Biochemist: The target is an AMP-binding enzyme from Mycobacteriaceae, possibly a single domain.

Target: EQVKIRGYRIELGEIRSALAGLDGIEQAAVIAREDSPGDKRLVGYVTESVTGAADPADIRARLGQRLPAYMVPAAVVVLDALPLTVNGKLNVRALPAPEYIEREKYCAP

Starting antibody Fv: VH: QVQLVQSGAEVRKPGASVKVSCKASGDFFIYYTVSWVRQAPGQGLEWMGSILPYQGRIAYAQKFQGRVTITADESTSTAYMELSSLRSEDTAIYYCARGGVLRKFLASWGKGTLVTVSS VL: DIQMTQSPSTLSASIGDRVTITCRASEGIYKALAWYQQKPGKAPKLLIYKASTLQSGAPSRFSGSGSGTDFTLTISSLQPDDFATYYCQQYFSDRSTFGGGTKLEIK

Structure prediction before any mutation:
């Protein structure tokens, strides 16, 4: 339940509990991802109590009011449900990569 | 990149049934909602139904309730749509489509299967 | 089922124009709304989901807005590649529905 990111020891359970405690969030999971070598980032995965009501940017802002900045996930992904194995454990391999900032650099006419 | 490979074109007479398949490449088949969407010539898109194998969730559009059956076979990563009691107005291209893992918006689409119903 | 009304049904515009297409839901769907582009003879492509989130790989000139019942797709500067038919889809309900479509013609 602990990870080390940029010199901080981070309890993922504390972040998950804070996410799950936000209005409009039904379930939450938090993992550390290393999508670029050497660059671990926290990513939150949430389900909504009401489809379409949750906004990842708002979720991150509300977390920032409750947690130190280094514990706020770099991205929050909204899913219809959490991917669980037959044993009820989170299937981490099935979790989609977050969409970090990505924009079209050059639009050819 | 997930690929959705659909079965070939079908011709049927009124009153018959047709079953279209949609085979997905890649892993984690049970975590994808597979949706079926049809488009009659010159017309718009019409959502028919969907299946999420992970939770056993199946939904059908009210218009097709009772005529459509959507199933999935995890061992072959294939979803199926069967439409019964065919009429000439069922002539259309039938698409399968999927979102990302546990998402219902339709990020990946098959190329479509033309079903022609003629007497 | 939730009805999705798109307008206009057909729109003509020139390259470089700012274009808007609207979609109205018969009941509140929060932001559970997607936009698709379809070119003749091709399967639809996802452009936008959750009302305003641009799909990976979609051009940045496309944007979406709205919540509740009223939604807008905007193309900030129309390009030749953008002539197509556009559909909205609500995925709020287990029984999803599409709008009737908007055919965008380039003058």
């Amino acid at each position: 339940e602990q990870v080390k990111i940029r010199g901080y020891r981070i309890e993922l359970g504390e972040i998950r509990s804070a996410l799950a405690g936000l209005d409009g969030i039904e379930q939450a999971a938090v993992i550390a991802r290393e999508d670029s070598p050497g660059d671990k980032r926290l990513v939150g995965y949430v389900t909504e109590s009401v489809t379409g009501a949750a906004d990842p940017a708002d979720i991150r802002a509300r977390l920032g009011q409750r947690l130190p900045a280094y514990m706020v996930p770099a991205a929050v992904v909204v899913l219809d449900a959490l991917p669980l194995t037959v044993n009820g454990k989170l299937n981490v391999r099935a979790l989609p990569a977050p969409e970090y900032i990505e924009r079209e650099k050059y639009c050819a006419p | 990149q997930v690929q959705l490979v659909q079965s070939g074109a079908e011709v049927r007479k009124p009153g018959a049934s047709v079953k279209v398949s949609c085979k997905a490449s890649g892993d984690f088949f049970i975590y994808y909602t597979v949706s079926w969407v049809r488009q009659a010539p010159g017309q718009g898109l019409e959502w028919m139904g969907s299946i999420l194998p992970y939770q056993g969730r199946i939904a059908y559009a009210q218009k097709f309730q009772g005529r459509v059956t959507i199933t999935a076979d995890e061992s072959t990563s294939t979803a199926y749509m069967e439409l019964s009691s065919l009429r000439s107005e069922d002539t259309a291209i039938y698409y399968c489509a999927r979102g990302g893992v546990l998402r219902k918006f339709l990020a990946s689409w098959g190329k479509g299967t033309l079903v022609t119903v003629s007497s | 089922d939730i009805q999705m009304t798109q307008s206009p049904s057909t729109l003509s515009a020139s390259i470089g124009d700012r274009v808007t297409i609207t979609c109205r839901a018969s009941e509140g769907i929060y932001k559970a709304l997607a936009w698709y582009q379809q070119k003749p003879g091709k399967a639809p492509k996802l452009l936008i989901y959750k009302a305003s989130t641009l799909q990976s790989g979609a051009p940045s000139r496309f944007s979406g807005s709205g919540s509740g019942t009223d939604f807008t797709l905007t193309i900030s500067s129309l390009q030749p590649d953008d002539f197509a038919t556009y559909y909205c889809q609500q995925y709020f309900s287990d029984r999803s529905t599409f709008g009737g479509g908007t055919k965008l013609e380039i003058k």

Where is the site?

Structural biologist: VH covers target residues L79 to L84 and N91 to P96, while VL meets E48 to A54. All structures and binding changes here are computational predictions, not observations. Numbering is sequential along each chain, and residues not introduced with VH or VL are the target's.

Biochemist: Judge VH D27→A/Y31→T: does predicted binding drop?

Structural biologist: Yes, sharply. VH Y31 lies against P83, N91 and A94 and hydrogen-bonds to N91 and the L84 backbone, while VH D27 has no stable contact. Threonine probably cannot span that patch, but the design has no reliable placement to confirm this.

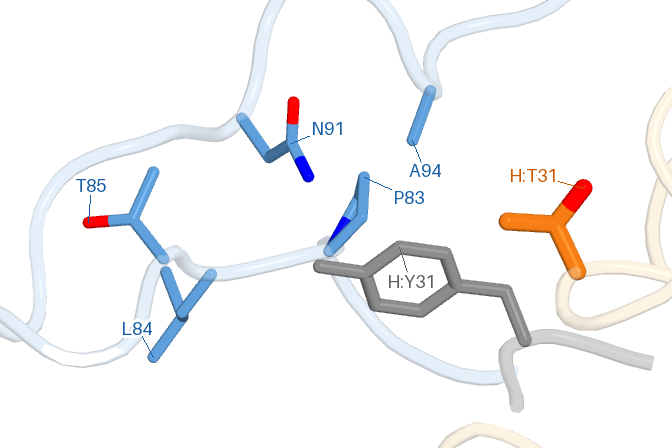
VH Y31→T near P83, L84, N91 and A94, with the old side chain gray, the new orange and the target blue. Here and below, any dashes link polar atoms that lie close in one sampled model; the text goes by what most predictions agree on, which may be fewer bonds.

Biochemist: Could VH L52→F/K104→R boost binding?

Structural biologist: Yes, a gain is predicted, making this the baseline. VH K104 merely rests against D80; arginine forms a salt bridge and a backbone hydrogen bond there, and also bonds to T51. That plausibly explains the gain, since neither residue at VH 52 makes steady contact, though the replacements come together.

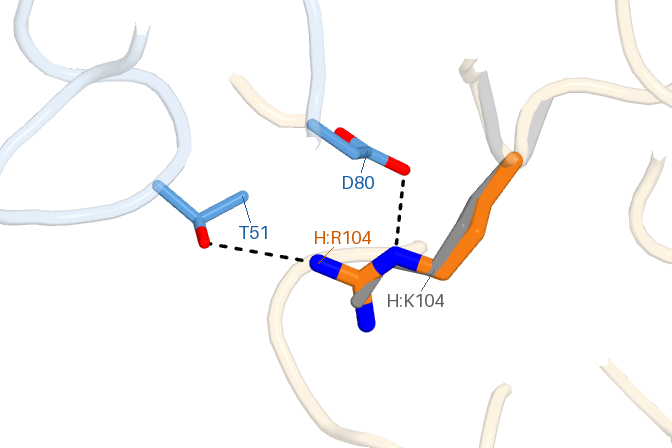
VH K104→R with T51 and D80.

Biochemist: Is VH D27→E/Y31→I expected to keep, gain or lose binding?

Structural biologist: To lose heavily, with no dependable pose. VH D27 only grazes R93, and glutamate keeps its charge. Suspicion falls on isoleucine, which lacks the ring and hydroxyl of VH Y31.

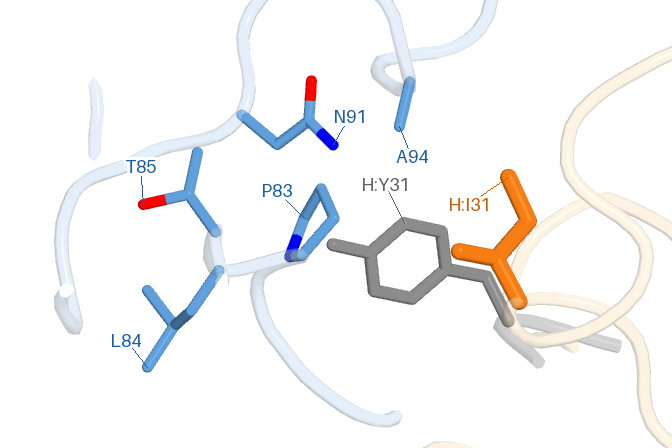
VH Y31→I near P83, L84, N91 and A94.

Biochemist: Stronger or weaker for VH Y54→R/L102→F/VL I29→L?

Structural biologist: Much weaker, as modelled. VH Y54 lies along A81 to L84, bonding to the L82 and L84 backbones. Arginine bonds to L84 and T85 but gives up the packing, a likely cost. VH F102 keeps leucine's backbone bond to D80 but leaves L79. VL 29 stays peripheral.

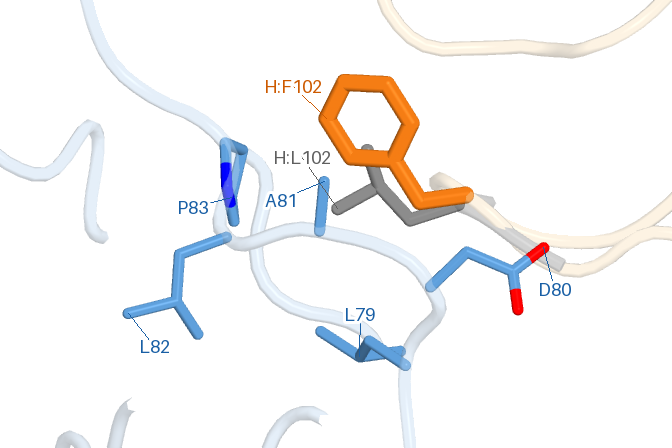
VH L102→F beside L79 to P83.

Biochemist: Does predicted binding drop with VH G100→A/V101→E?

Structural biologist: Yes, steeply. VH G100 has no stable contact, while VH V101 rests on P96. A carboxylate may suit that nonpolar spot poorly, but the new pose is too uncertain to tell.

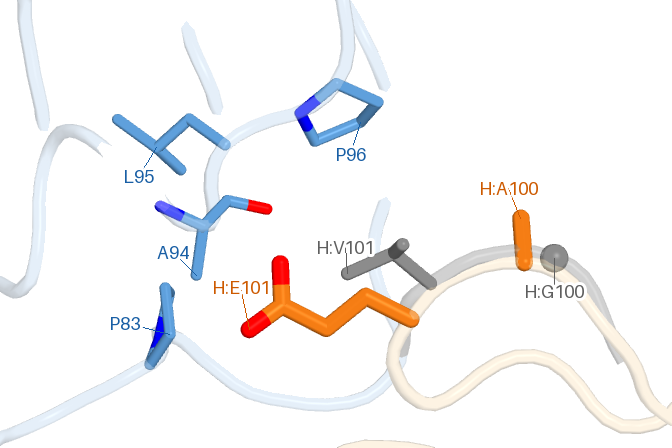
VH G100→A/V101→E laid onto the baseline pose, near P83, A94, L95 and P96.

Biochemist: Could VH V34→F/VL Y91→F improve binding?

Structural biologist: Yes, computed binding improves, and both enter the baseline. VH 34 makes no steady contact either way, and VL 91 still just brushes T51. VL A32 now settles against T51, but the contacts leave the gain largely unexplained.

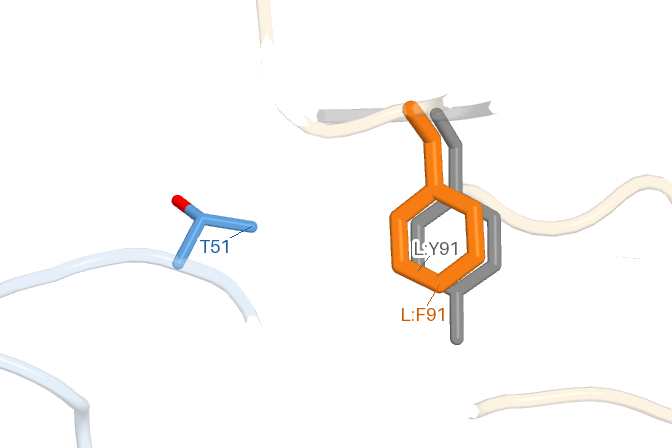
VL Y91→F with T51.

Biochemist: Should we expect VH F28→S/L102→G/R104→K to keep, gain or lose binding?

Structural biologist: Expect a large loss, with no trustworthy placement. This removes the ring on R93 and A94, the leucine on L79 and P83, and the arginine paired with D80. Any of them could matter.

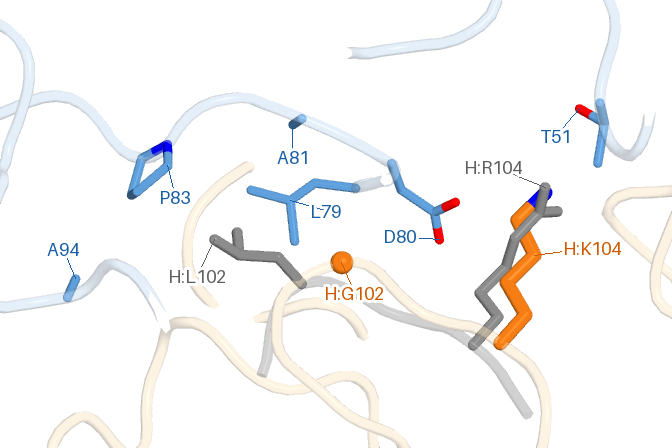
VH L102→G/R104→K near T51, L79, D80 and P83.

Biochemist: Pick the word for VH Y54→N/VL Y30→N: stronger or weaker?

Structural biologist: Weaker, by a wide predicted margin. VH N54 hardly reaches L82 and L84, losing tyrosine's backbone bonds. VL N30 keeps G52 and A53 and bonds to the T51 backbone, but loses V50. Small amides seem poor substitutes for one or both rings.

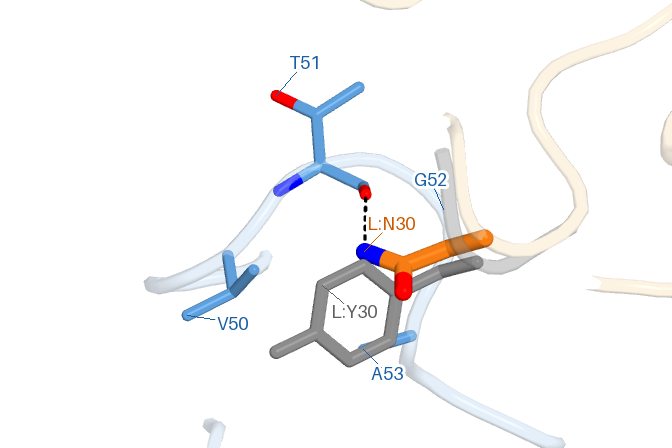
VL Y30→N beside V50 to A53.

Biochemist: Judge VH L102→F/VL F92→L: does binding fall?

Structural biologist: Yes, a steep fall is predicted. VH L102 fits against L79 and P83, and VL F92 against T51. Added bulk at the first or a lost ring at the second could hurt, but no reliable pose emerges.

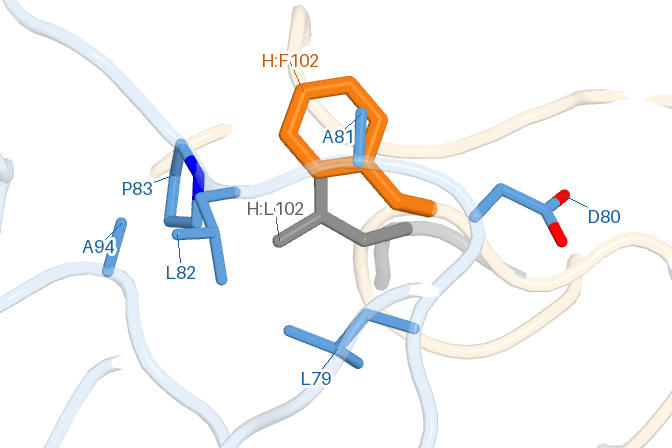
VH L102→F near L79 to P83 and A94.

Biochemist: Could VH L102→F/VL Y30→N strengthen binding?

Structural biologist: No, modelled binding is far weaker. VL N30 again trades V50 for a bond to T51. VH F102 leaves L79 to lie along D80 to P83, while VH Y54 loses A81 and L82, suggesting that the larger side chain disturbs its neighbour.

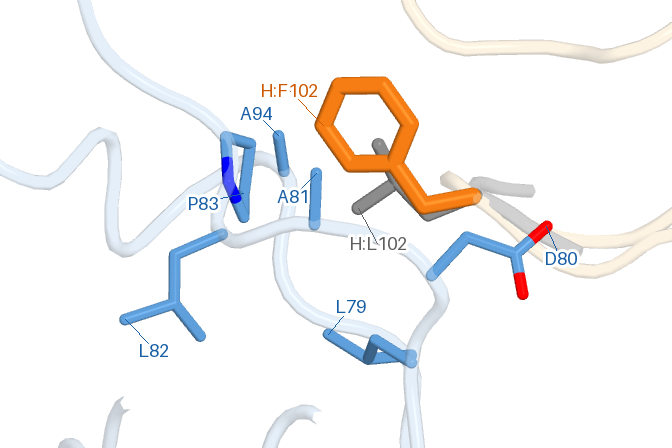
VH L102→F with L79, D80, A81, L82 and P83.

Biochemist: Is VH F28→G/R104→K predicted to keep, gain or lose binding?

Structural biologist: To lose it. Glycine abandons R93 and A94, and lysine keeps the backbone bond to D80 without the salt bridge. VH Y31 also loses its bond to L84. Either replacement could be responsible.

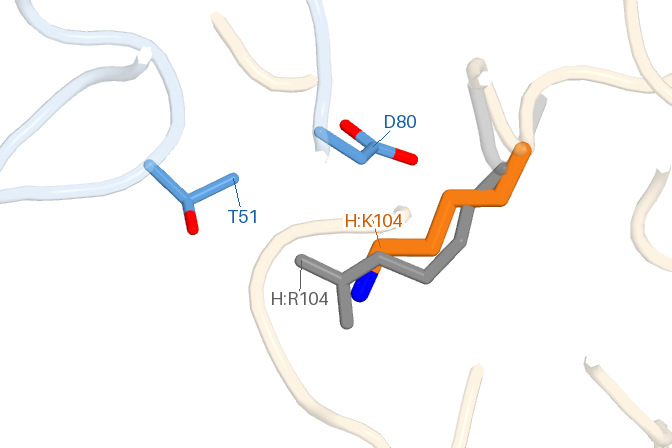
VH R104→K with T51 and D80.

Biochemist: Stronger or weaker with VH Q55→K/G100→A/V101→R?

Structural biologist: Stronger in the prediction, so all three join the baseline. VH V101 only skims L79 and A94, whereas arginine presses on A94 and bonds to its backbone, probably helping. VH 55 still grazes A81, and VH 100 has no steady contact. Elsewhere, VH R57 gains a salt bridge to D80, while VH R104 swaps its backbone bond there for packing.

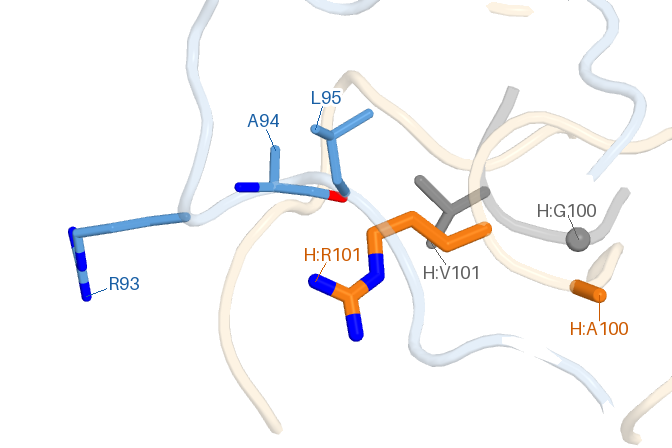
VH G100→A/V101→R near R93, A94 and L95.

Biochemist: Does computed binding drop for VH F28→V/R103→Y?

Structural biologist: Yes, greatly. Valine loses the ring's contacts with R93 and A94, apparently being too short. VH Y103 retains L79 but loses arginine's contact with P96. Both losses may contribute.

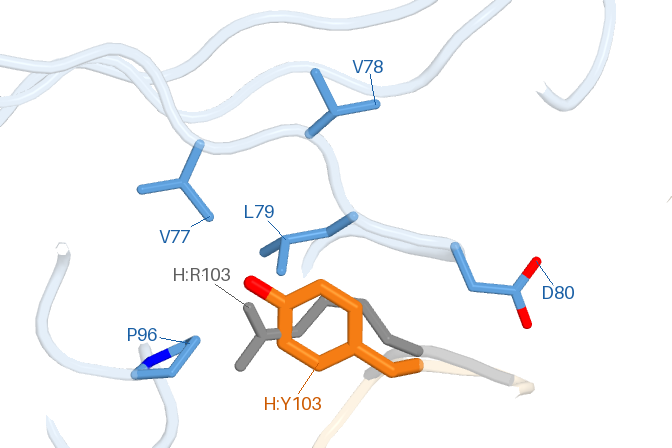
VH R103→Y near V77 to D80 and P96.

Biochemist: Could VH Y54→R/VL K31→N boost binding?

Structural biologist: No, a reduction is predicted. VL N31 keeps the backbone bond to G52 and adds bonds to G52 and A54. Arginine, however, again forfeits tyrosine's packing on A81 to P83, and the VH R57 salt bridge disappears. Those losses probably outweigh the additions.

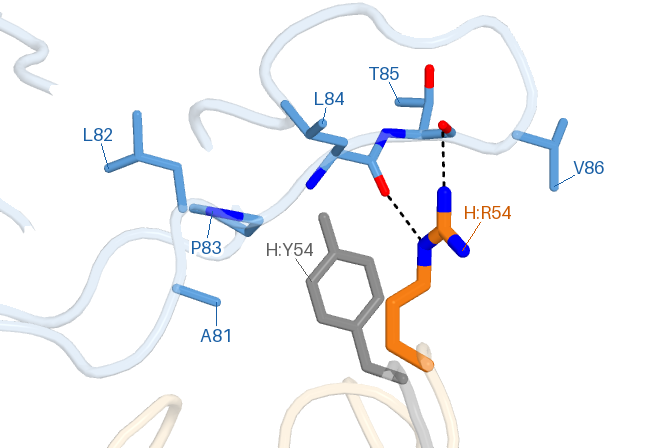
VH Y54→R along A81 to V86.

Biochemist: Would VH F28→Y/K55→R/R57→Q keep, gain or lose binding?

Structural biologist: It is expected to keep about the same binding, so the baseline stands. VH Y28 preserves the ring contacts and bonds to the R93 backbone, VH R55 leans on A81, and VH Q57 loses the D80 salt bridge. Gains and losses may cancel.

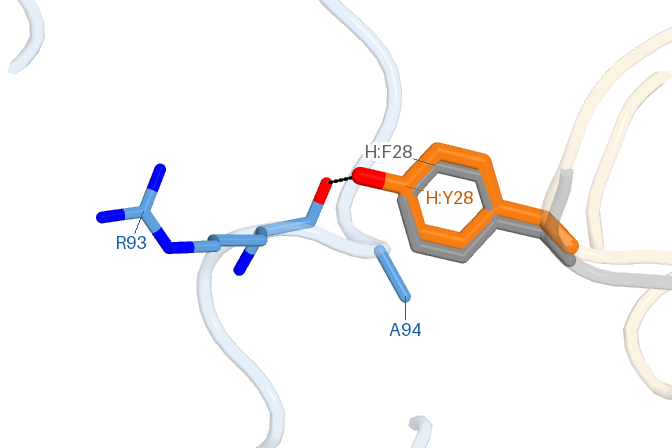
VH F28→Y with R93 and A94.

Biochemist: And VH F52→N/R57→V: stronger or weaker?

Structural biologist: Weaker, as computed. In this baseline VH F52 touches A81 and VH R57 pairs with D80. Both contacts vanish, and VH Y54 loses A81 and L82, so these neighbours may help position it.

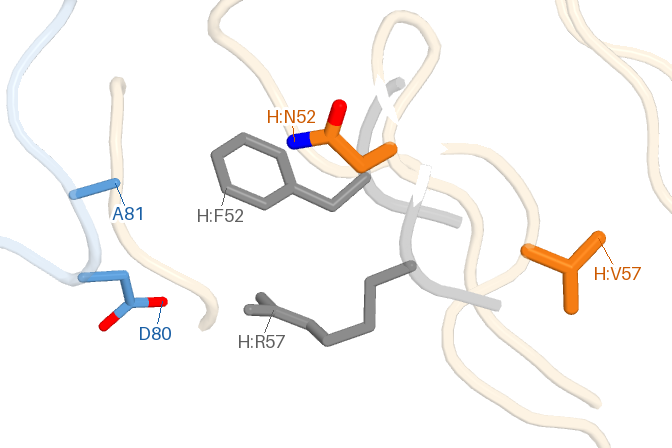
VH F52→N/R57→V with D80 and A81.

Biochemist: Which design is best overall?

Structural biologist: The one carrying VH V34→F/L52→F/Q55→K/G100→A/V101→R/K104→R/VL Y91→F. Its predicted binding is far better than the start's, and its interface is confidently modelled.

Final sequence: VH: QVQLVQSGAEVRKPGASVKVSCKASGDFFIYYTFSWVRQAPGQGLEWMGSIFPYKGRIAYAQKFQGRVTITADESTSTAYMELSSLRSEDTAIYYCARGARLRRFLASWGKGTLVTVSS VL: DIQMTQSPSTLSASIGDRVTITCRASEGIYKALAWYQQKPGKAPKLLIYKASTLQSGAPSRFSGSGSGTDFTLTISSLQPDDFATYYCQQFFSDRSTFGGGTKLEIK

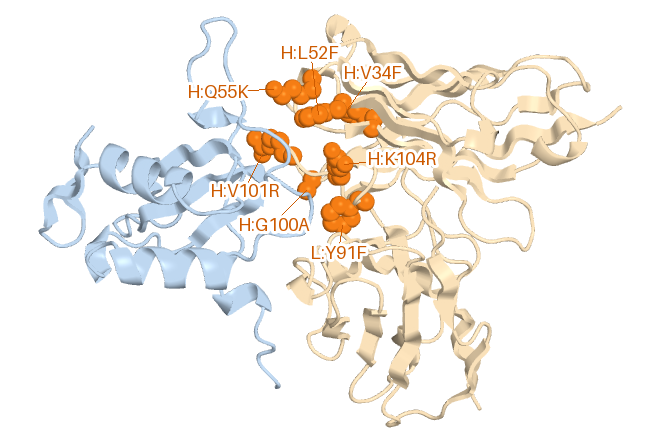
The final complex, with the target pale blue, the binder pale orange and side chains differing from the start as orange spheres.

Biochemist: What does this target want from a binder?

Structural biologist: The predictions favor rings that cover its surface and hydrogen bonds to its exposed backbone: tyrosines at VH 31 and VH 54 around P83 and L84, and phenylalanine or tyrosine at VH 28 against R93 and A94. They favor leucine at VH 102 between L79 and P83, phenylalanine at VH 52 by A81, and arginines at VH 104 and VH 57 for D80, VH 101 for A94, and VH 103 for L79 and P96. VL Y30 and VL F92 cover the V50 to A53 loop, while VL K50 pairs with E48.

They disfavor replacing those rings with nonaromatic side chains, phenylalanine or glycine at VH 102, glutamate at VH 101, and lysine at VH 104. Since every design combines replacements, each single-position preference remains an inference.